# Editing a minibinder against a Saccharibacteria Nudix protein

The target is a Nudix hydrolase domain-containing protein from unclassified Candidatus Saccharibacteria, possibly a single domain of it.

Target sequence: MKKWPHVEDDVETKIGWRTLVRKVFLQPDGKSAEYYTKERVGSRAGAVIALTADNHVVVAEQFRPGPEKILQDLPGGGINPDEDAQDAVLRELKEETGYVATGDVVYLGEVLKDAYTNTTWHFYLAKECIDSGERKLDEGEFVDVKLITIDQLLINARTAMMTDTEAVLLAYETLMSIKGRK

Starting binder sequence: GLTAPQRQLERLERQAVARYEAARQVVKDAGGKASDDELLELRNAAQIVHILAQMIAETDEHYARHGP

In silico complex, binder last:
Amino acid sequence: MKKWPHVEDDVETKIGWRTLVRKVFLQPDGKSAEYYTKERVGSRAGAVIALTADNHVVVAEQFRPGPEKILQDLPGGGINPDEDAQDAVLRELKEETGYVATGDVVYLGEVLKDAYTNTTWHFYLAKECIDSGERKLDEGEFVDVKLITIDQLLINARTAMMTDTEAVLLAYETLMSIKGRK
Amino acid sequence: GLTAPQRQLERLERQAVARYEAARQVVKDAGGKASDDELLELRNAAQIVHILAQMIAETDEHYARHGP
């Protein structure tokens, strides 16, 4: 199977802070396929597995109305155009949890979450994170910051107690290595 | 009232729904004999409606939480 070629230039429609992108491809049978996709081409988001010096994971605990559960999610958010992805993820970590990385920060990889979004997800693992005591939540956000063990993070990923489980998949060998050294 | 982006999405959705309903009616009228082009149009129109519905819901939630 080959990637379908574009048969028209993409058409972007800006809708406030969002973008809708129309794409038209040539199907293998010679017909044109029109698709609408979300966000600009090149849009990025990211999240971080933030570890304290004693290897506890910093998570944002929130109610999620879809599953109607209290989830323990990784800090993260959108990456501004031209913003460095690592800087963006660390900014989100600080804003949501108050934690800052003082040790190594490792890029874990890119994830594609949806067939109809242009957004790619970029995951990081940050070491030696410490609580700065400062966080900046938006109005209407109700977030508890929790420290959980690596074992609990692994359980959460397997039991629908978090989203962004792809970050845990990408970090699995690193997390197991850290656990083995204790 | 709705913001300008919300009104823009509403207009796009109305257009997409009308296109979808027309495509759906064509396939229904064909009684199991719809052409590949007619089925392709229905698929395209359904995909557009789906994406716009998602964007509307997400954008409405954003403005409800954060304001214009």

All structures and binding effects described here were computed; none were measured.

## Helix contacts along the target's strands

The first step was M55K, in the binder's second helix. Its predicted outcome for engagement of the target was a large loss. The methionine had rested against the target's L20 and the side chains of R18 and K38, whereas the lysine variant could not be placed on the target with confidence. Methionine and lysine are both long and flexible, but lysine ends in a positive charge. Bringing that charge beside two basic residues and a leucine probably cost both electrostatic and hydrophobic complementarity. The edit was discarded.

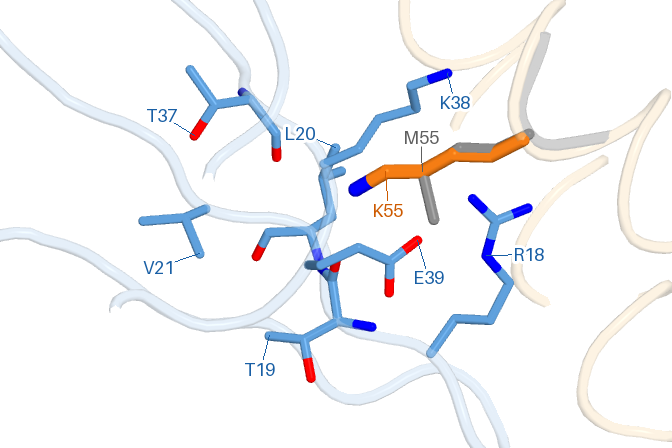
M55K, laid onto the earlier design's pose near the target's R18, L20 and K38, with the old side chain in gray, the new one in orange and target residues in blue. These views use one predicted model apiece and draw its polar contacts as dashes; the description keeps to bonds found in a majority of the models.

Next came L40M, nearer the beginning of the same helix. The computed verdict was an equivalent binder. Leucine had lain against the target's K31, while methionine only grazed target residues Q27 and S32. Elsewhere, the binder's D36 took up contact with K31, and its N44 met the target's E34. These gains may have offset the lost leucine contact. L40 stayed.

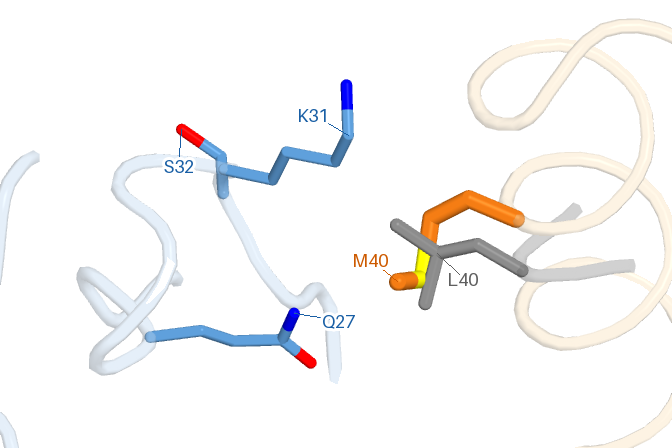
L40M beside the target's Q27, K31 and S32.

Relative to the working design, L12F in the first helix was predicted to bind about equally well. Leucine had made only glancing contact with the target's I15 and L20, and the larger phenylalanine settled against target residues T13 and L20. There was evidently room in the model for a ring, but closer contact brought no net benefit, and the edit was not kept.

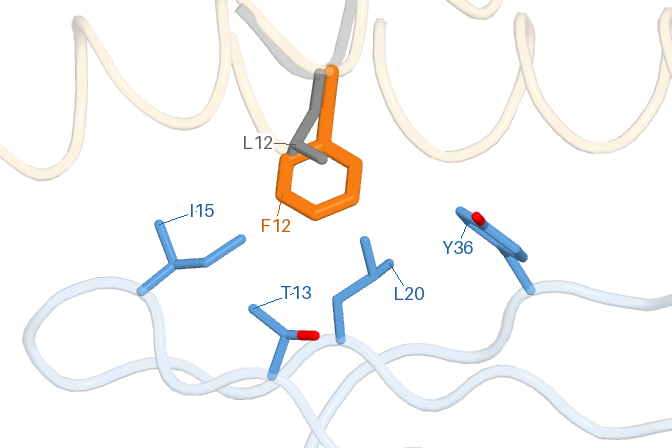
L12F with the target's T13, I15, L20 and Y36.

The following step, E58R, reversed a charge on the second helix. The modelled outcome was a large loss. Glutamate had lain alongside the target's R18 and formed salt bridges with both R18 and K38; with arginine, no reliable complex emerged. The edit removed favorable ion pairs and probably replaced them with repulsion. Together with M55K, it suggested that this basic patch of the target tolerated added positive charge poorly. E58 was retained.

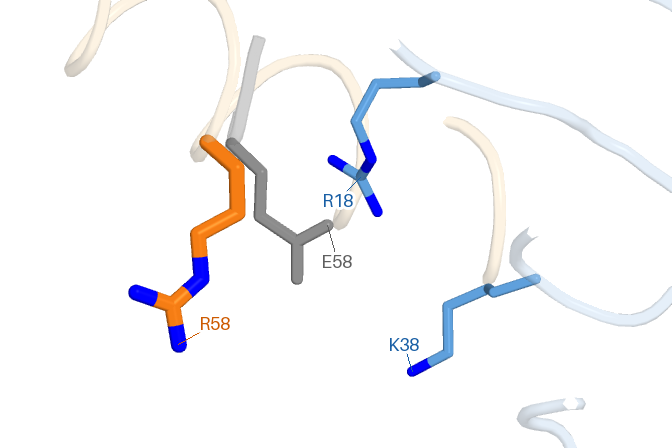
E58R next to the target's R18 and K38.

## The surface around the target's L20 and Y36

I48Y placed an aromatic residue in the middle of the second helix. The predicted verdict was an improved binder. Isoleucine had contacted the target's Y36, and tyrosine kept that contact while extending to the target's L20. The binder's N44 also came against the target's E34. A broad ring can cover neighboring nonpolar side chains that a short, branched residue cannot span, which was the likely source of the gain. The I48Y variant became the working design.

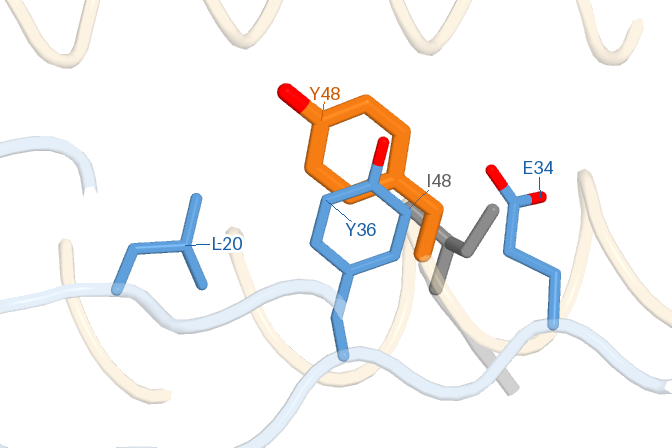
I48Y with the target's L20, E34 and Y36.

The next step combined Y48I, I51V and H62Q, all on the second helix. Relative to the working design, the combination was predicted to be a poorer binder. Restoring isoleucine at position 48 gave up the contact with the target's L20. Valine at 51 still touched target residues Y36, K38 and Y116, and glutamine at 62 still met the target's W17.

The binder also shifted on the target. Its H50 reached the target's Y116, its E58 no longer lay closely along the target's R18, and its R65 approached the like-charged target residue R64. The preceding step made the loss of tyrosine a plausible contributor, but the effects of the other two edits could not be separated. None of the three was kept.

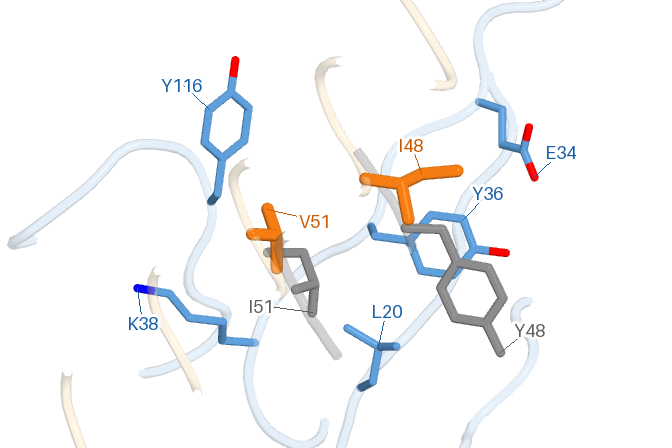
I51V and Y48I with the target's L20, E34, Y36, K38 and Y116.

Y48T then changed position 48 alone, and its computed outcome for engagement was a loss. Like isoleucine, threonine touched the target's Y36 but fell short of L20. A new hydrogen bond joined the binder's R43 to the target's Y35, while the binder's R65 again neared the target's R64. Both short, branched residues had now fared worse than tyrosine, supporting the inference that reach across to L20 mattered. Y48 stayed.

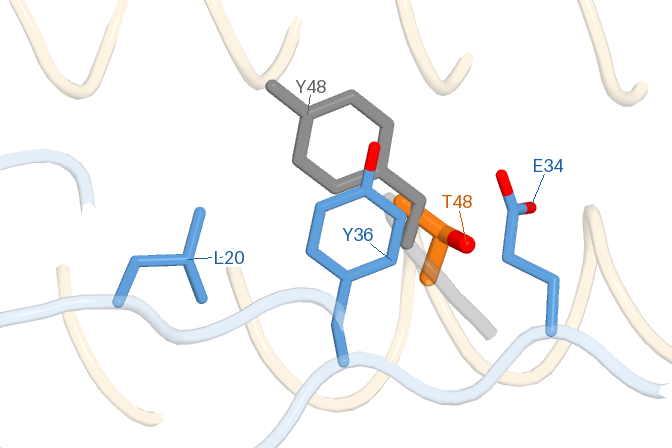
Y48T with the target's L20, E34 and Y36.

## The first helix and the target's I15

L12Q introduced a polar side chain into the first helix. The modelled verdict was an impaired binder. In the working design, leucine brushed the target's T13 and I15; glutamine brushed T13 and L20. Such faint contacts did little to explain the loss. Since phenylalanine had been tolerated here, one possible reading was that the position preferred a nonpolar residue, whether for the interface or for the binder's own fold. Leucine was retained.

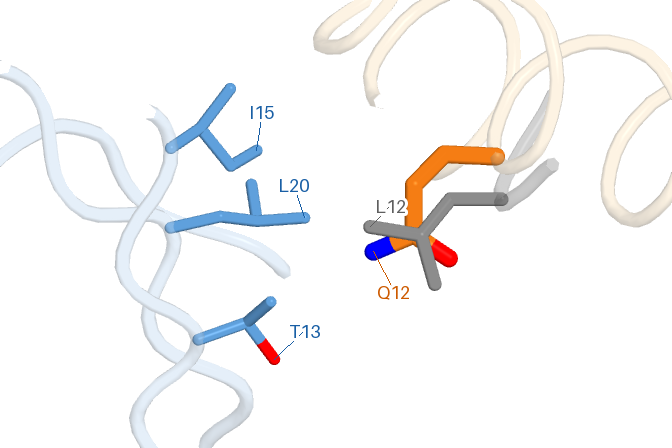
L12Q near the target's T13, I15 and L20.

One helical turn earlier, L9V was predicted to make the design a much poorer binder. Leucine had nestled against the target's I15, and the valine variant had no dependable placement on the target. Valine is also hydrophobic, but it is shorter and branches close to the backbone, which suits a helix less well. Lost reach, a less stable helix or both may have been responsible. The edit was rejected.

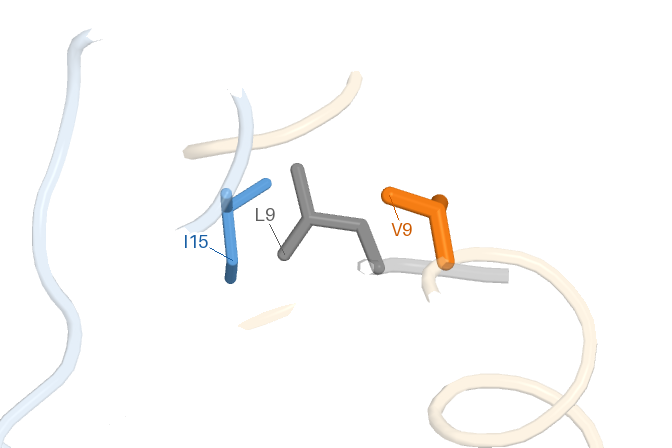
L9V beside the target's I15.

L9F put a larger residue at the same position. The predicted outcome was essentially no change. Phenylalanine preserved the contact with the target's I15 and added one with R18, although the binder's E58 lost its close side-chain packing with that arginine. Taken together, the variants suggested that position 9 needed at least the reach of leucine, with nothing gained from further bulk. L9 remained.

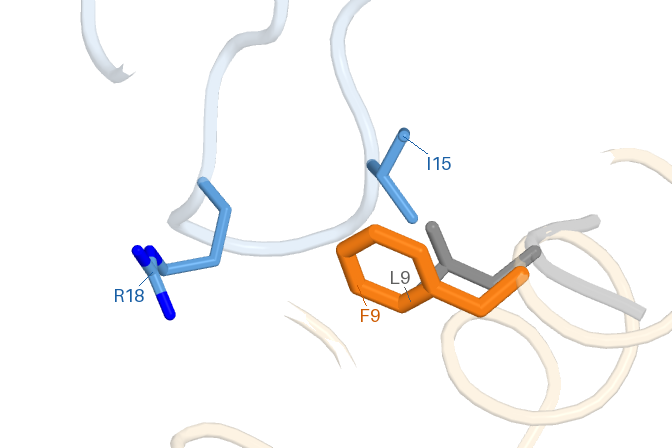
L9F with the target's I15 and R18.

## Polar and charged positions along the helices

R65K exchanged one basic residue for another near the binder's C terminus. The computed verdict was an equivalent binder. Arginine had skimmed the target's loop at E139 and G140, and lysine skimmed the same residues along with E141. With the charge preserved and neither side chain firmly engaged, the exchange probably had little to disturb. R65 stayed.

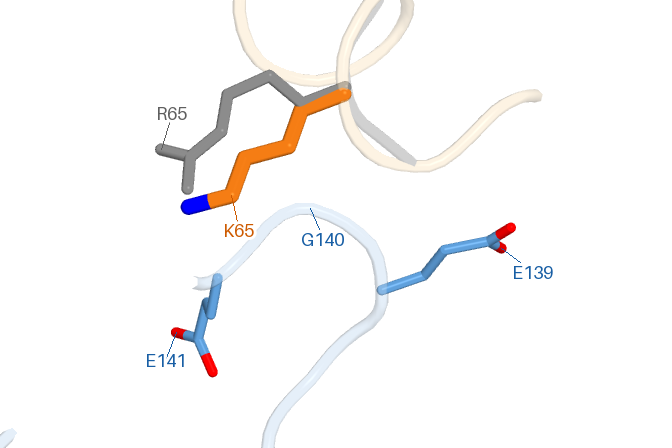
R65K near the target's E139, G140 and E141.

The next step joined E10R in the first helix with N44A and I51T in the second. Relative to the working design, the result was predicted to be a better binder. Position 10 had no persistent contact with the target before or after, and alanine at 44 kept asparagine's contact with the target's E34. At position 51, isoleucine had touched target residues Y36, K38 and Y116. Threonine kept only Y36, but added a hydrogen bond to its backbone.

Elsewhere, the binder's R19 gained a hydrogen bond to the target's Y36. Like charges also drew close, with the binder's E41 near the target's E34 and the binder's R65 near the target's R64. A hydroxyl can satisfy an exposed backbone group on a strand, and alanine favors helices, so either might have helped. No edit was tested alone, however, and the credit belonged to the set. All three entered the working design.

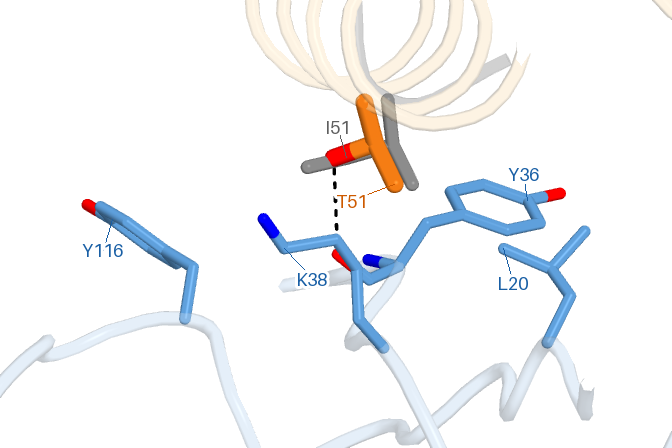
I51T with the target's L20, Y36, K38 and Y116.

## Hydrophobic contacts across both helices

L12F, L40N and Y48S were then made together. Their modelled outcome for engagement was a large loss. In the working design, L12 lay against the target's I15, L40 against its K31, and Y48 across its L20 and Y36. The variant yielded no trustworthy complex in which to trace those contacts. L12F had been neutral in an earlier background, so suspicion fell more naturally on the two smaller, polar replacements, especially given the result for Y48T. The step could not apportion the loss, and all three edits were dropped.

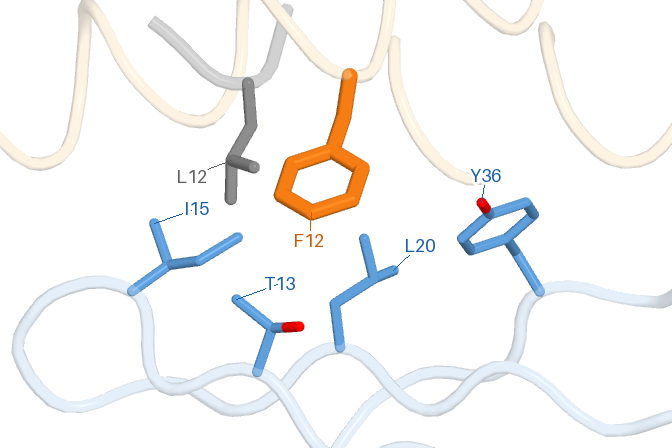
L12F with the target's T13, I15, L20 and Y36.

## The second helix's C-terminal half

T59Q lengthened a polar side chain facing the target's R18. The predicted verdict was a severely impaired binder. Threonine had formed a hydrogen bond with R18, whereas glutamine made only slight contact with it. Both residues can accept hydrogen bonds, but glutamine carries its polar group farther from the helix. The site therefore seemed to depend on precise geometry as well as polarity. T59 was retained.

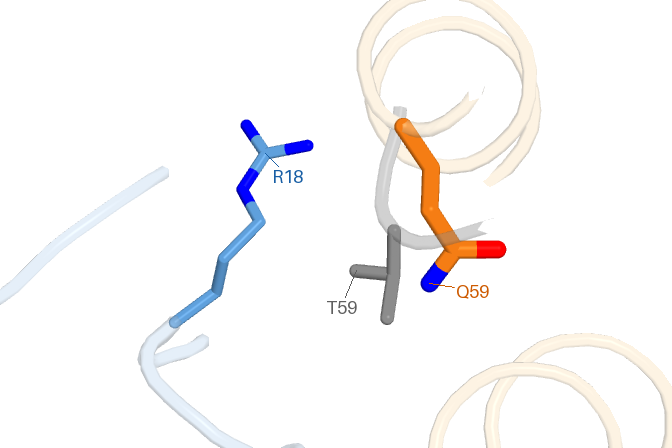
T59Q beside the target's R18.

Relative to the working design, H50D was predicted to give a better binder. Neither histidine nor aspartate held a lasting contact with the target, and the only contact gained lay farther along the helix, between the binder's E61 and the target's P65. The contacts did not explain the improvement well; an indirect effect of charge or helix placement was possible. H50D was carried into the working design.

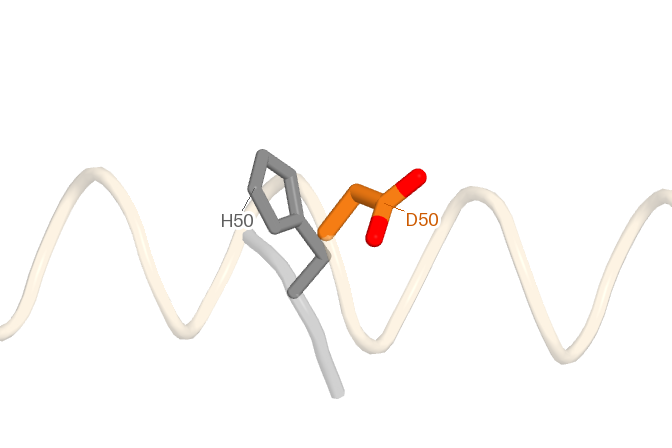
H50D, with no target residue close enough to be drawn.

E58Y replaced the glutamate facing the basic patch with an uncharged ring. The computed outcome was a loss. Tyrosine lay against the target's W17 and R18 but could not reproduce the salt bridges to R18 and K38. The binder's R43 gained a hydrogen bond to the target's Q27, while its H66 lost one to the target's E141. The penalty was milder than for E58R in the earlier background, consistent with charge removal costing less than charge reversal. E58 stayed.

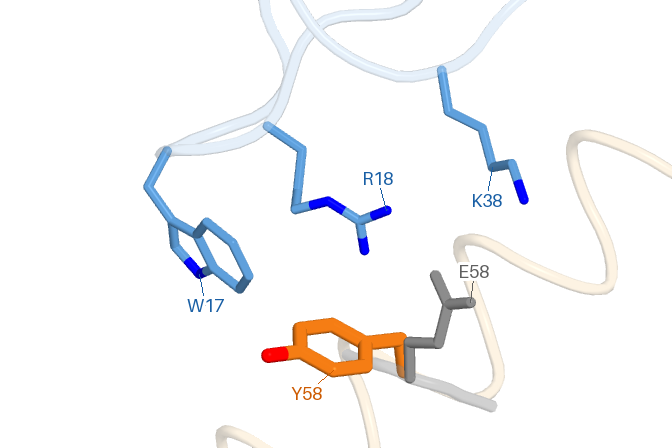
E58Y with the target's W17, R18 and K38.

## The resulting design

The best design carried E10R, N44A, I48Y, H50D and I51T. It was predicted to bind far better than the starting sequence, with a confidently modelled interface.

Final binder sequence: GLTAPQRQLRRLERQAVARYEAARQVVKDAGGKASDDELLELRAAAQYVDTLAQMIAETDEHYARHGP

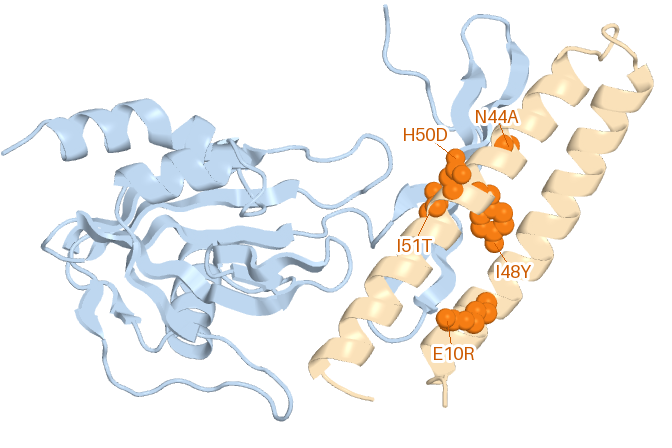
The whole final complex, with the target in pale blue, the binder in pale orange and the side chains that differ from the start as orange spheres.

## What the target wants from a binder

Around the target's R18, L20 and K38, the predictions favored an acidic residue at binder position 58, an uncharged, hydrophobic methionine at 55 and a short hydrogen-bonding threonine at 59. They strongly disfavored positive charge at 55 or 58 and the longer glutamine at 59. An aromatic ring did not make up for the acid at 58.

Across the target's L20 and Y36, they favored tyrosine at binder position 48 over shorter side chains. Near the target's I15, they favored leucine or phenylalanine at binder positions 9 and 12, and disfavored valine at 9 and glutamine at 12.

Binder T51, hydrogen-bonded to the backbone of the target's Y36, was favored only as part of a set with R10 and A44. D50 was favored on its own, without a clear structural reason. Positions 40 and 65 accepted conservative replacements. Throughout, the predictions rewarded side chains whose charge and reach matched the target surface, and additional contact alone was often not enough.